The target is a DUF1828 domain-containing protein from Dolosigranulum pigrum: MTDEIISIRKLENTSPHFTVYELLTDRLNHINDHIVIYKVVNNQGQSYLEDDGWTLNELKMYGIKISGSVSERIYELLADHHVYRGFEQDNLYTGICSEDEIGDEVTSLLDVISSIYKEFLE

The starting binder is a nanobody, numbered sequentially along its chain: QGQLVESGGGLVQPGGSLRLSCADAGDTFSTSSLAWYRQAPGKERELVARIRPSGKAAYADFVKGRFTISRDNAKSTLYLQMNSLKPEDTAMYYCARRDFFVFGERYWGQGTRVTVSA

Modelled complex:
């Protein structure tokens, strides 16, 4: 477990093709809730991380439209951290990596999530 | 893979309460993120509330304090308790489920209608 991960919970009865772990992190969002991310592992041991759409949908729940200059700014932040936005789900996700690389990907995803919260909700 | 079926909508007076249910026949309910959306005539569908697999919930500002989202994993059922209903809450209410697949799809129900009028 990296220094940023407080606890890990394996989600049961997910897809037969993937194993999903819920990662409770020590990073706090704009209301002092712990940021939660997910590690998705395929049958070949390759992993990626995602936020389950929580970050961008929280902006939407505060009435922020993700269009125009807001959308452009979000894509800049994502690109700076090598994080991607899912087409229909608005999840923020990393590229596929090995378990040896996962610590750096955790940091990258948490950094961009924190930056989005700071820029748009704080 | 499983259909979502909403129920519990109806006609209610302002200040009243309703409890919406969403039954899911899928086998990934307990590990899925779940949500309620609503769509009023002539408006875009909007997120009302979300709940993580762990049970942690988040709410849109326009319903905070009045609505409660919950899940019963044993019954594969999602709920929305709606209190202090206002005419502005009149809408078609939809439940949604997202499975953790790489670029997985979101699954929708058919909706249940809520009408709040004197």
């Amino acid at each position: 477990m990296t220094d940023e991960i407080i606890s890990i919970r394996k989600l049961e009865n997910t897809s037969p093709h993937f194993t999903v772990y819920e990662l409770l992190t020590d990073r706090l969002n704009h209301i002092n809730d712990h940021i939660v991310i997910y590690k998705v592992v395929n049958n070949q041991g390759q992993s990626y991380l995602e936020d389950d759409g929580w970050t961008l949908n929280e902006l939407k729940m505060y009435g922020i439209k993700i269009s125009g200059s807001v959308s452009e700014r979000i894509y800049e932040l994502l690109a700076d951290h090598h994080v991607y936005r899912g087409f229909e789900q608005d999840n923020l996700y990393t590229g596929i990596c090995s378990e040896d690389e996962i610590g750096d990907e955790v940091t990258s995803l948490l950094d961009v999530i924190s930056s989005i919260y700071k820029e748009f909700l704080e | 893979q499983g259909q979502l079926v909403e129920s519990g909508g109806g006609l209610v007076q302002p200040g009243g309460s309703l409890r919406l249910s969403c039954a899911d026949a899928g086998d990934t309910f307990s590990t899925s993120s779940l949500a309620w959306y609503r769509q009023a005539p002539g408006k875009e569908r909007e997120l009302v509330a979300r709940i993580r697999p762990s049970g942690k919930a988040a709410y849109a500002d326009f319903v905070k304090g009045r609505f409660t989202i919950s899940r019963d994993n044993a019954k594969s059922t999602l709920y929305l308790q709606m209190n202090s209903l206002k005419p502005e809450d009149t809408a078609m209410y939809y439940c949604a489920r997202r499975d953790f697949f790489v670029f997985g799809e979101r699954y929708w129900g058919q909706g249940t209608r809520v009408t709040v009028s004197a």

All structures and effects on binding here are a prediction model's presumably reasonable guesses, not measurements.

The first step, R52K in CDR2, is disfavored by the calculation. The binder's Arg52 lies against target Val36 and Trp54, whereas lysine keeps only the tryptophan. Since the charge is unchanged, the reach and flat face of the guanidinium group probably matter. The starting design remains the reference, the best so far and the basis for the next change.

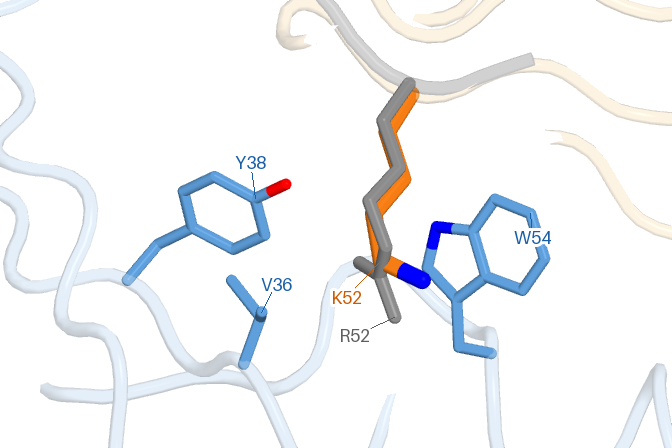
R52K is shown with the old side chain in gray, the new one in orange, and target Val36, Tyr38 and Trp54 in blue. Throughout, dashed lines are the polar contacts of just the one model drawn; the text follows the consensus of the predictions, so the two can differ.

Next come T31L, R50N, R52L and G104T, which the calculation strongly disfavors. In the reference, binder Arg50 and Arg52 both rest on target Trp54, and Arg50 hydrogen-bonds to the backbone of target Gly53. The variant cannot be placed reliably on the target. Losing both arginines beside an acidic surface is a plausible cause, but no change is isolated.

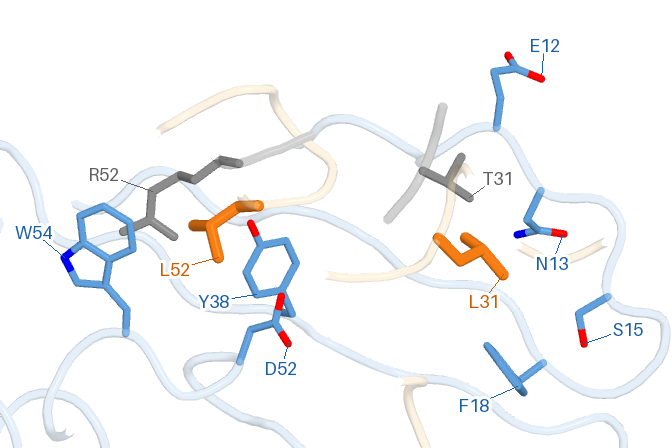
T31L and R52L are shown with target Glu12, Asn13, Tyr38, Asp52 and Trp54.

The combination T31N, F101K, F103L and E105Q comes out about level and is not kept. Binder Asn31 retains target Leu11 but gives up Glu12 and Thr14. In CDR3, Lys101 still leans on target Phe18, while Leu103 lets go of target Tyr93. The lost contacts seem to be worth little, unless the changes offset one another.

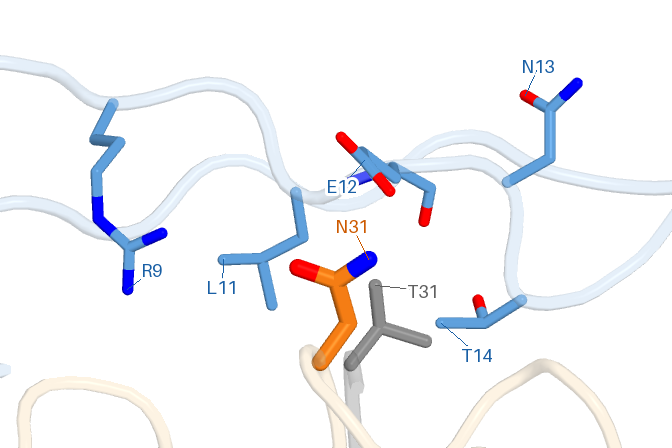
T31N is shown with target Leu11, Glu12, Asn13 and Thr14.

R52V, S54Q, K56Y and F100A together are strongly disfavored. They remove the binder's Arg52, the salt bridge from its Lys56 to target Asp33, and its Phe100 ring, which sits among target Leu11, Val20, Tyr38, Glu50 and Asp52. No dependable binding mode emerges, perhaps because CDR2 and CDR3 lose their footholds at once.

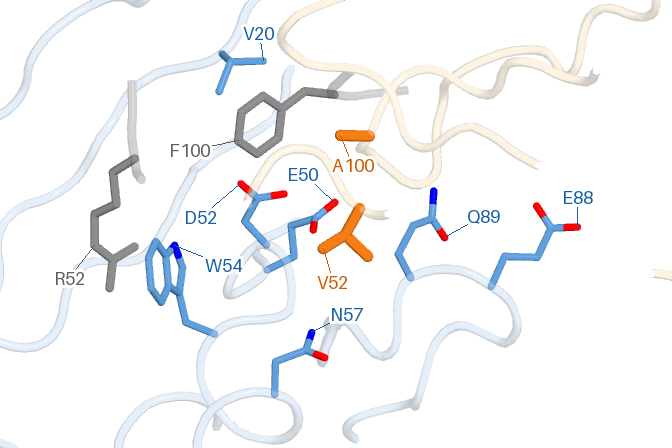
F100A and R52V appear with target Val20, Glu50, Asp52 and Trp54.

The calculation disfavors Y59K, F100Y, E105D and R106N. Binder Tyr100 meets target Phe18 and Val40 but leaves Leu11, Tyr38 and Asp52, as though the hydroxyl shifts the ring. Binder Asp105 also brings a negative charge close to target Glu88, and Asn106 trades the hydrogen bond to target Gln89 for a backbone one with Glu88. Any of these could contribute.

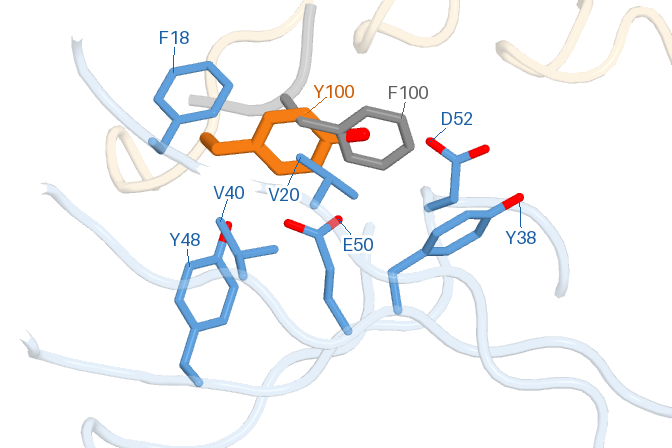
F100Y is shown among target Phe18, Val20, Tyr38, Val40 and Glu50.

S54N alone is neither favored nor disfavored. Binder Ser54 only grazes target Arg9 and Glu22, and the longer asparagine makes a hydrogen bond to that glutamate. Such a bond may do little more than replace one to water. The reference is unchanged.

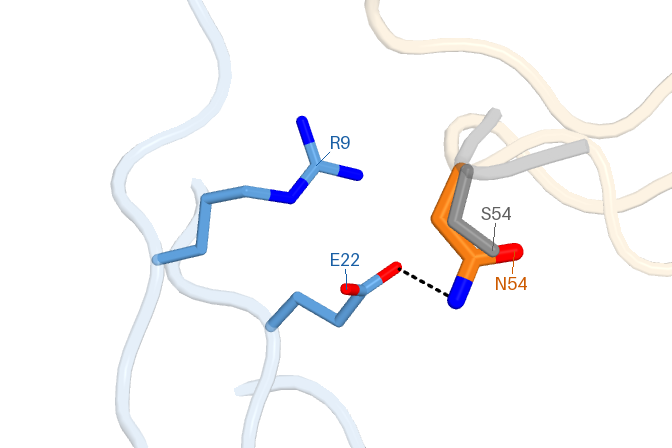
S54N is shown with target Arg9 and Glu22.

T31S, in CDR1, is favored by the calculation. Binder Thr31 rests against target Leu11, Glu12 and Thr14. Serine keeps Leu11 and Thr14 and adds a hydrogen bond to the backbone of target Asn13, while the binder's neighboring Ser30 gains a bond to Asn13 too. Removing the methyl group presumably lets these two loops settle into a better geometry for hydrogen bonding. This design becomes the reference.

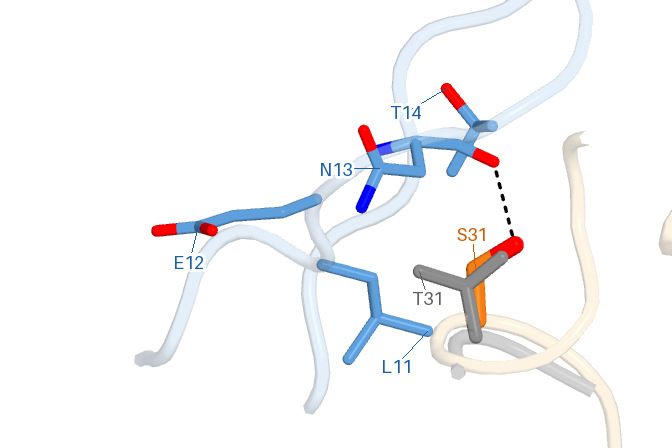
T31S appears beside target Leu11, Glu12, Asn13 and Thr14.

Against this reference, S31T, L34F, F101S and R106Q are disfavored. Restoring threonine removes the hydrogen bonds from binder positions 30 and 31 to target Asn13, consistent with the previous step. However, binder Ser101 also loses target Phe18, and Gln106 no longer hydrogen-bonds to target Gln89, so the reversal need not be the whole explanation.

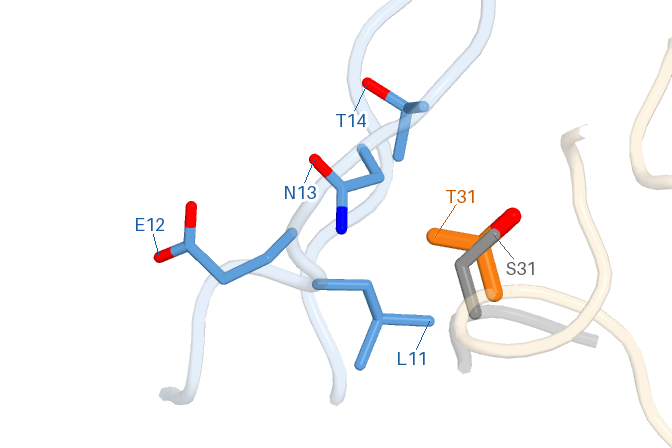
S31T appears beside target Leu11, Glu12, Asn13 and Thr14.

A step combining S30R, R52I, F100W and R106Q is heavily disfavored. Binder Trp100 spreads onto target Phe18, Val40 and Glu50 but leaves Leu11. Meanwhile, binder Ile52 loses target Val36, and CDR1 gives up its hydrogen bonds to target Glu12 and Asn13. Whatever the larger ring offers, it apparently does not make up for these losses.

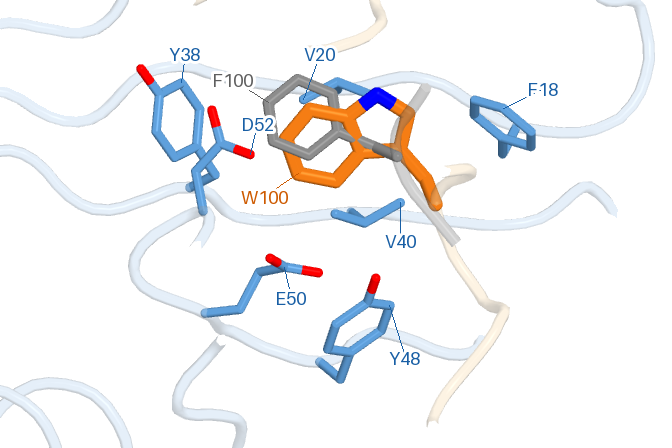
F100W is shown among target Phe18, Val20, Tyr38, Val40, Glu50 and Asp52.

D27N, S54K, F101I and G104N are disfavored as a group. Binder Lys54 now reaches target Arg9, Leu11 and Glu22, a patch of mixed charge that may give lysine little net benefit. Binder Ile101 stays on target Phe18 but lacks the backbone hydrogen bond that Phe101 makes to target Tyr48. A beta-branched residue might alter the CDR3 backbone, though this step cannot establish that.

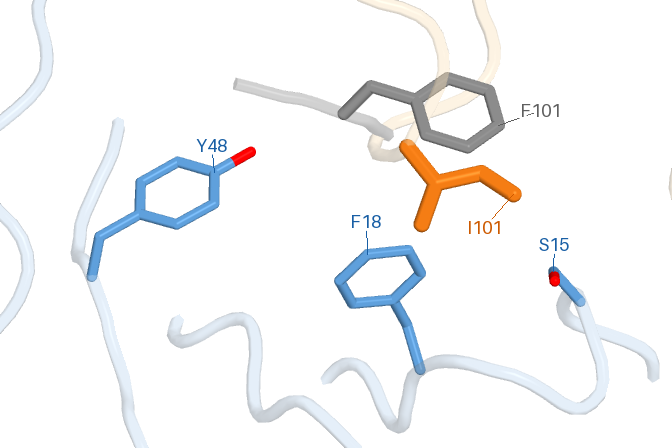
F101I is shown with target Ser15, Phe18 and Tyr48.

The calculation strongly disfavors R52A, S54D, F100Y and F103Y. Binder Ala52 is too short to do more than brush target Tyr38 and Trp54, and Asp54 sets its carboxylate beside that of target Glu22. Binder Tyr100 again leaves target Leu11, Tyr38 and Asp52. Lost packing and charge repulsion probably add up.

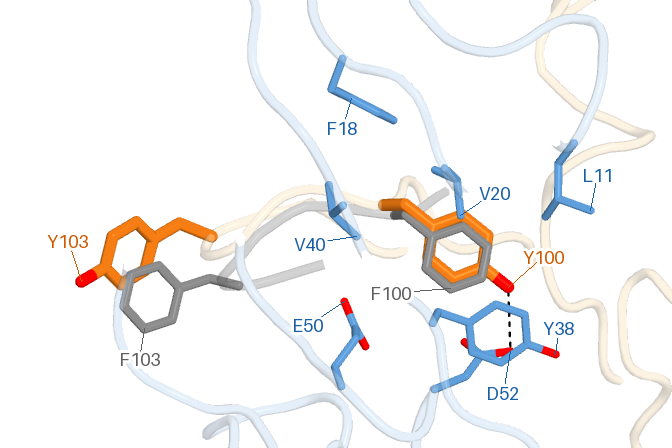
F100Y and F103Y appear with target Leu11, Phe18, Val20, Tyr38 and Val40.

With S33A, Y59S, F100H and E105G, the design is disfavored. Binder Ala33 has no hydroxyl for the hydrogen bond that serine makes to target Asp52. The smaller, more polar His100 keeps target Val20, Tyr38 and Asp52 but loses Leu11, and binder Arg106 comes away from target Gln89. Their separate costs cannot be told apart.

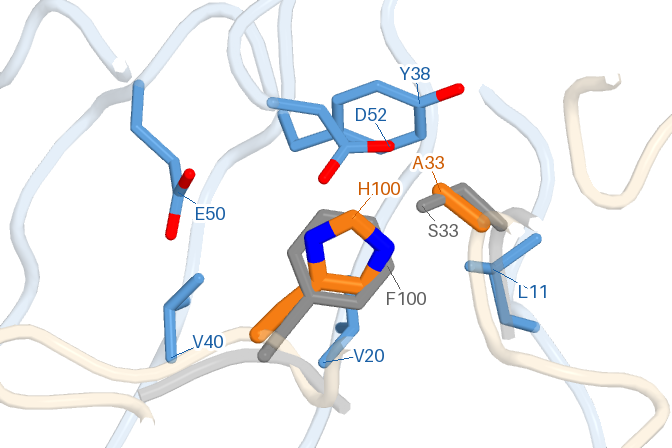
F100H and S33A are shown with target Leu11, Val20, Tyr38 and Asp52.

The calculation is essentially indifferent to V102P. Binder Val102 touches target Tyr48 and Tyr93 and makes a backbone hydrogen bond to Tyr48; proline, which has no amide hydrogen, retains only the Tyr48 packing. Nearby, binder Arg98 loses its salt bridge to target Glu50 and gains a bond to the backbone of target Gln89. The change is not carried forward.

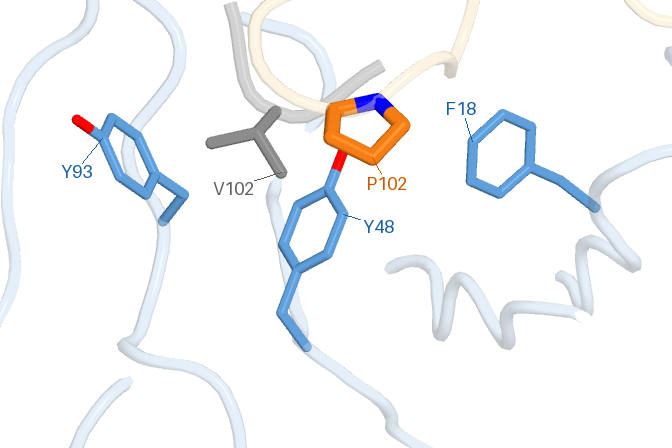
V102P is shown with target Phe18, Tyr48 and Tyr93.

V102G is also about neutral. Glycine makes no lasting contact with the target, so the valine's contacts with target Tyr48 and Tyr93 appear dispensable, much as the proline suggests. The reference still carries only T31S.

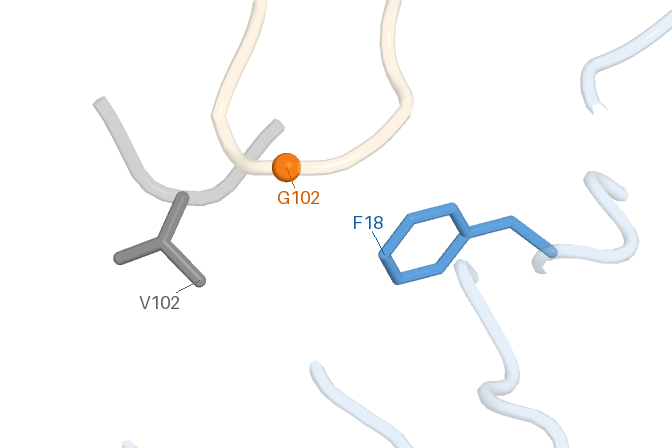
V102G is shown with target Phe18, with the old binder laid onto the new pose.

S32H, S54N, A58G and R98Y together are favored by the calculation. Binder Arg98 forms salt bridges with target Glu50 and Asp52. Tyrosine instead hydrogen-bonds to target Glu50 and Asn91 and lies against both, as well as Asp52 and Gln89, so a ring tipped with a hydroxyl may suit this polar patch. The binder's His32 has no stable contact, and its Asn54 and Gly58 only skim the target.

Elsewhere, binder Arg50 gains a hydrogen bond to the backbone of target Trp54 and contact with Asn57. CDR1 loses its bonds to target Asn13, and Ser31 takes over from Ser30 in bonding to the backbone of target Glu12. Tyr98 is the most visible difference, but the credit belongs to the set, and all four changes enter the reference.

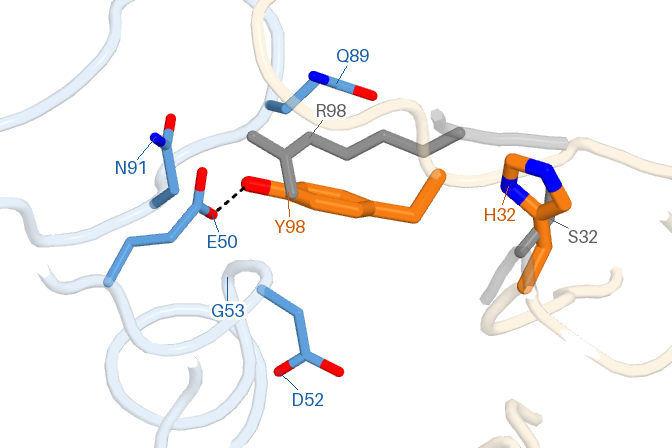
R98Y and S32H appear with target Glu50, Asp52, Gly53, Gln89 and Asn91.

R52K, repeated on this reference, is again disfavored. Binder Arg52 now hydrogen-bonds to the backbones of target Val36 and Asp51, pairs with Asp52 and rests on Trp54. Lysine preserves the salt bridge and the tryptophan contact but neither backbone bond. A single amino group presumably cannot span the acceptors that a guanidinium reaches.

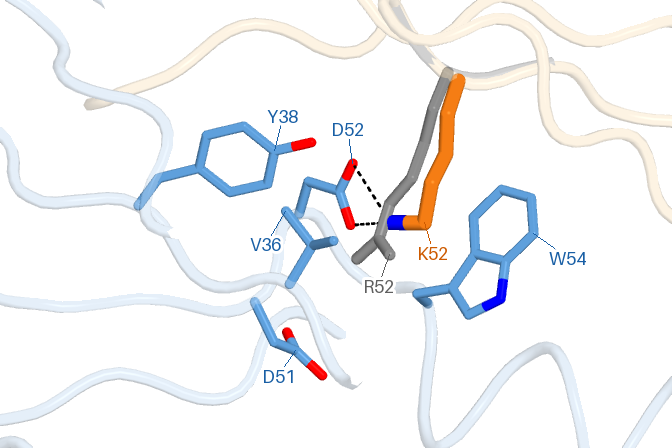
R52K is shown with target Val36, Tyr38, Asp51, Asp52 and Trp54.

The calculation disfavors F101G. Binder Phe101 lies against target Phe18 and Tyr48, whereas glycine offers backbone hydrogen bonds to Tyr48 and Glu50. Binder Arg50 also shifts toward target Asp52, giving up Asn57, Glu58 and its bond to the Trp54 backbone. The cost may come from lost packing, a looser CDR3 or that rearrangement. A ring may not be essential, since lysine at this position is tolerated in an earlier combination.

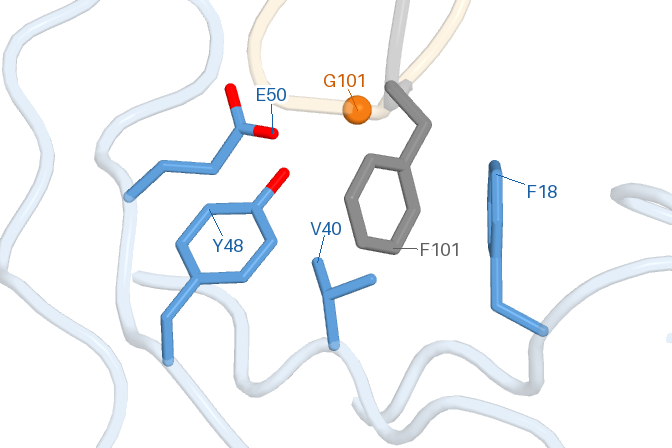
F101G is shown with target Phe18, Val40, Tyr48 and Glu50.

The best design overall carries T31S, S32H, S54N, A58G and R98Y, and is strongly favored over the start, with a confidently predicted interface. Its sequence is: QGQLVESGGGLVQPGGSLRLSCADAGDTFSSHSLAWYRQAPGKERELVARIRPNGKAGYADFVKGRFTISRDNAKSTLYLQMNSLKPEDTAMYYCARYDFFVFGERYWGQGTRVTVSA

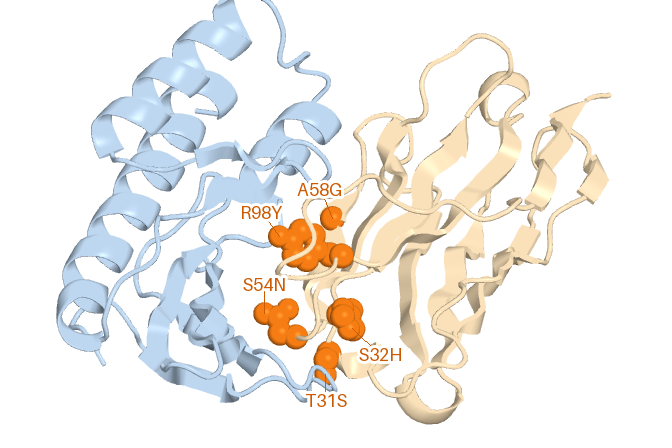
The final complex is shown with the target in pale blue, the binder in pale orange, and side chains that differ from the start as orange spheres.

Against this target, the predictions favor a binder that meets the acidic surface around target Trp54 with long, basic side chains. The clearest case is binder position 52, where even lysine falls short of arginine. Binder Arg50 and Lys56 pair with target Glu58 and Asp33, and the hydroxyl of binder Ser33 bonds to target Asp52, although none of these three is tested alone.

In CDR3, the predictions favor Phe100 on the hydrophobic patch around target Leu11, Val20 and Tyr38; every replacement is disfavored, though always alongside other changes. They also favor Phe101 over glycine against target Phe18 and Tyr48 and, as part of a set, Tyr98 beside target Glu50 and Asn91. In CDR1, a small serine at position 31 is preferred to threonine against the target loop around Glu12. Binder position 102 is tolerant, and position 54 accepts serine or asparagine.

For predicted binding, the things to avoid are shortening the CDR2 arginines, removing the side chain at binder position 101 and, less certainly, resizing the ring at position 100 or placing acidic residues beside target Glu22 or Glu88.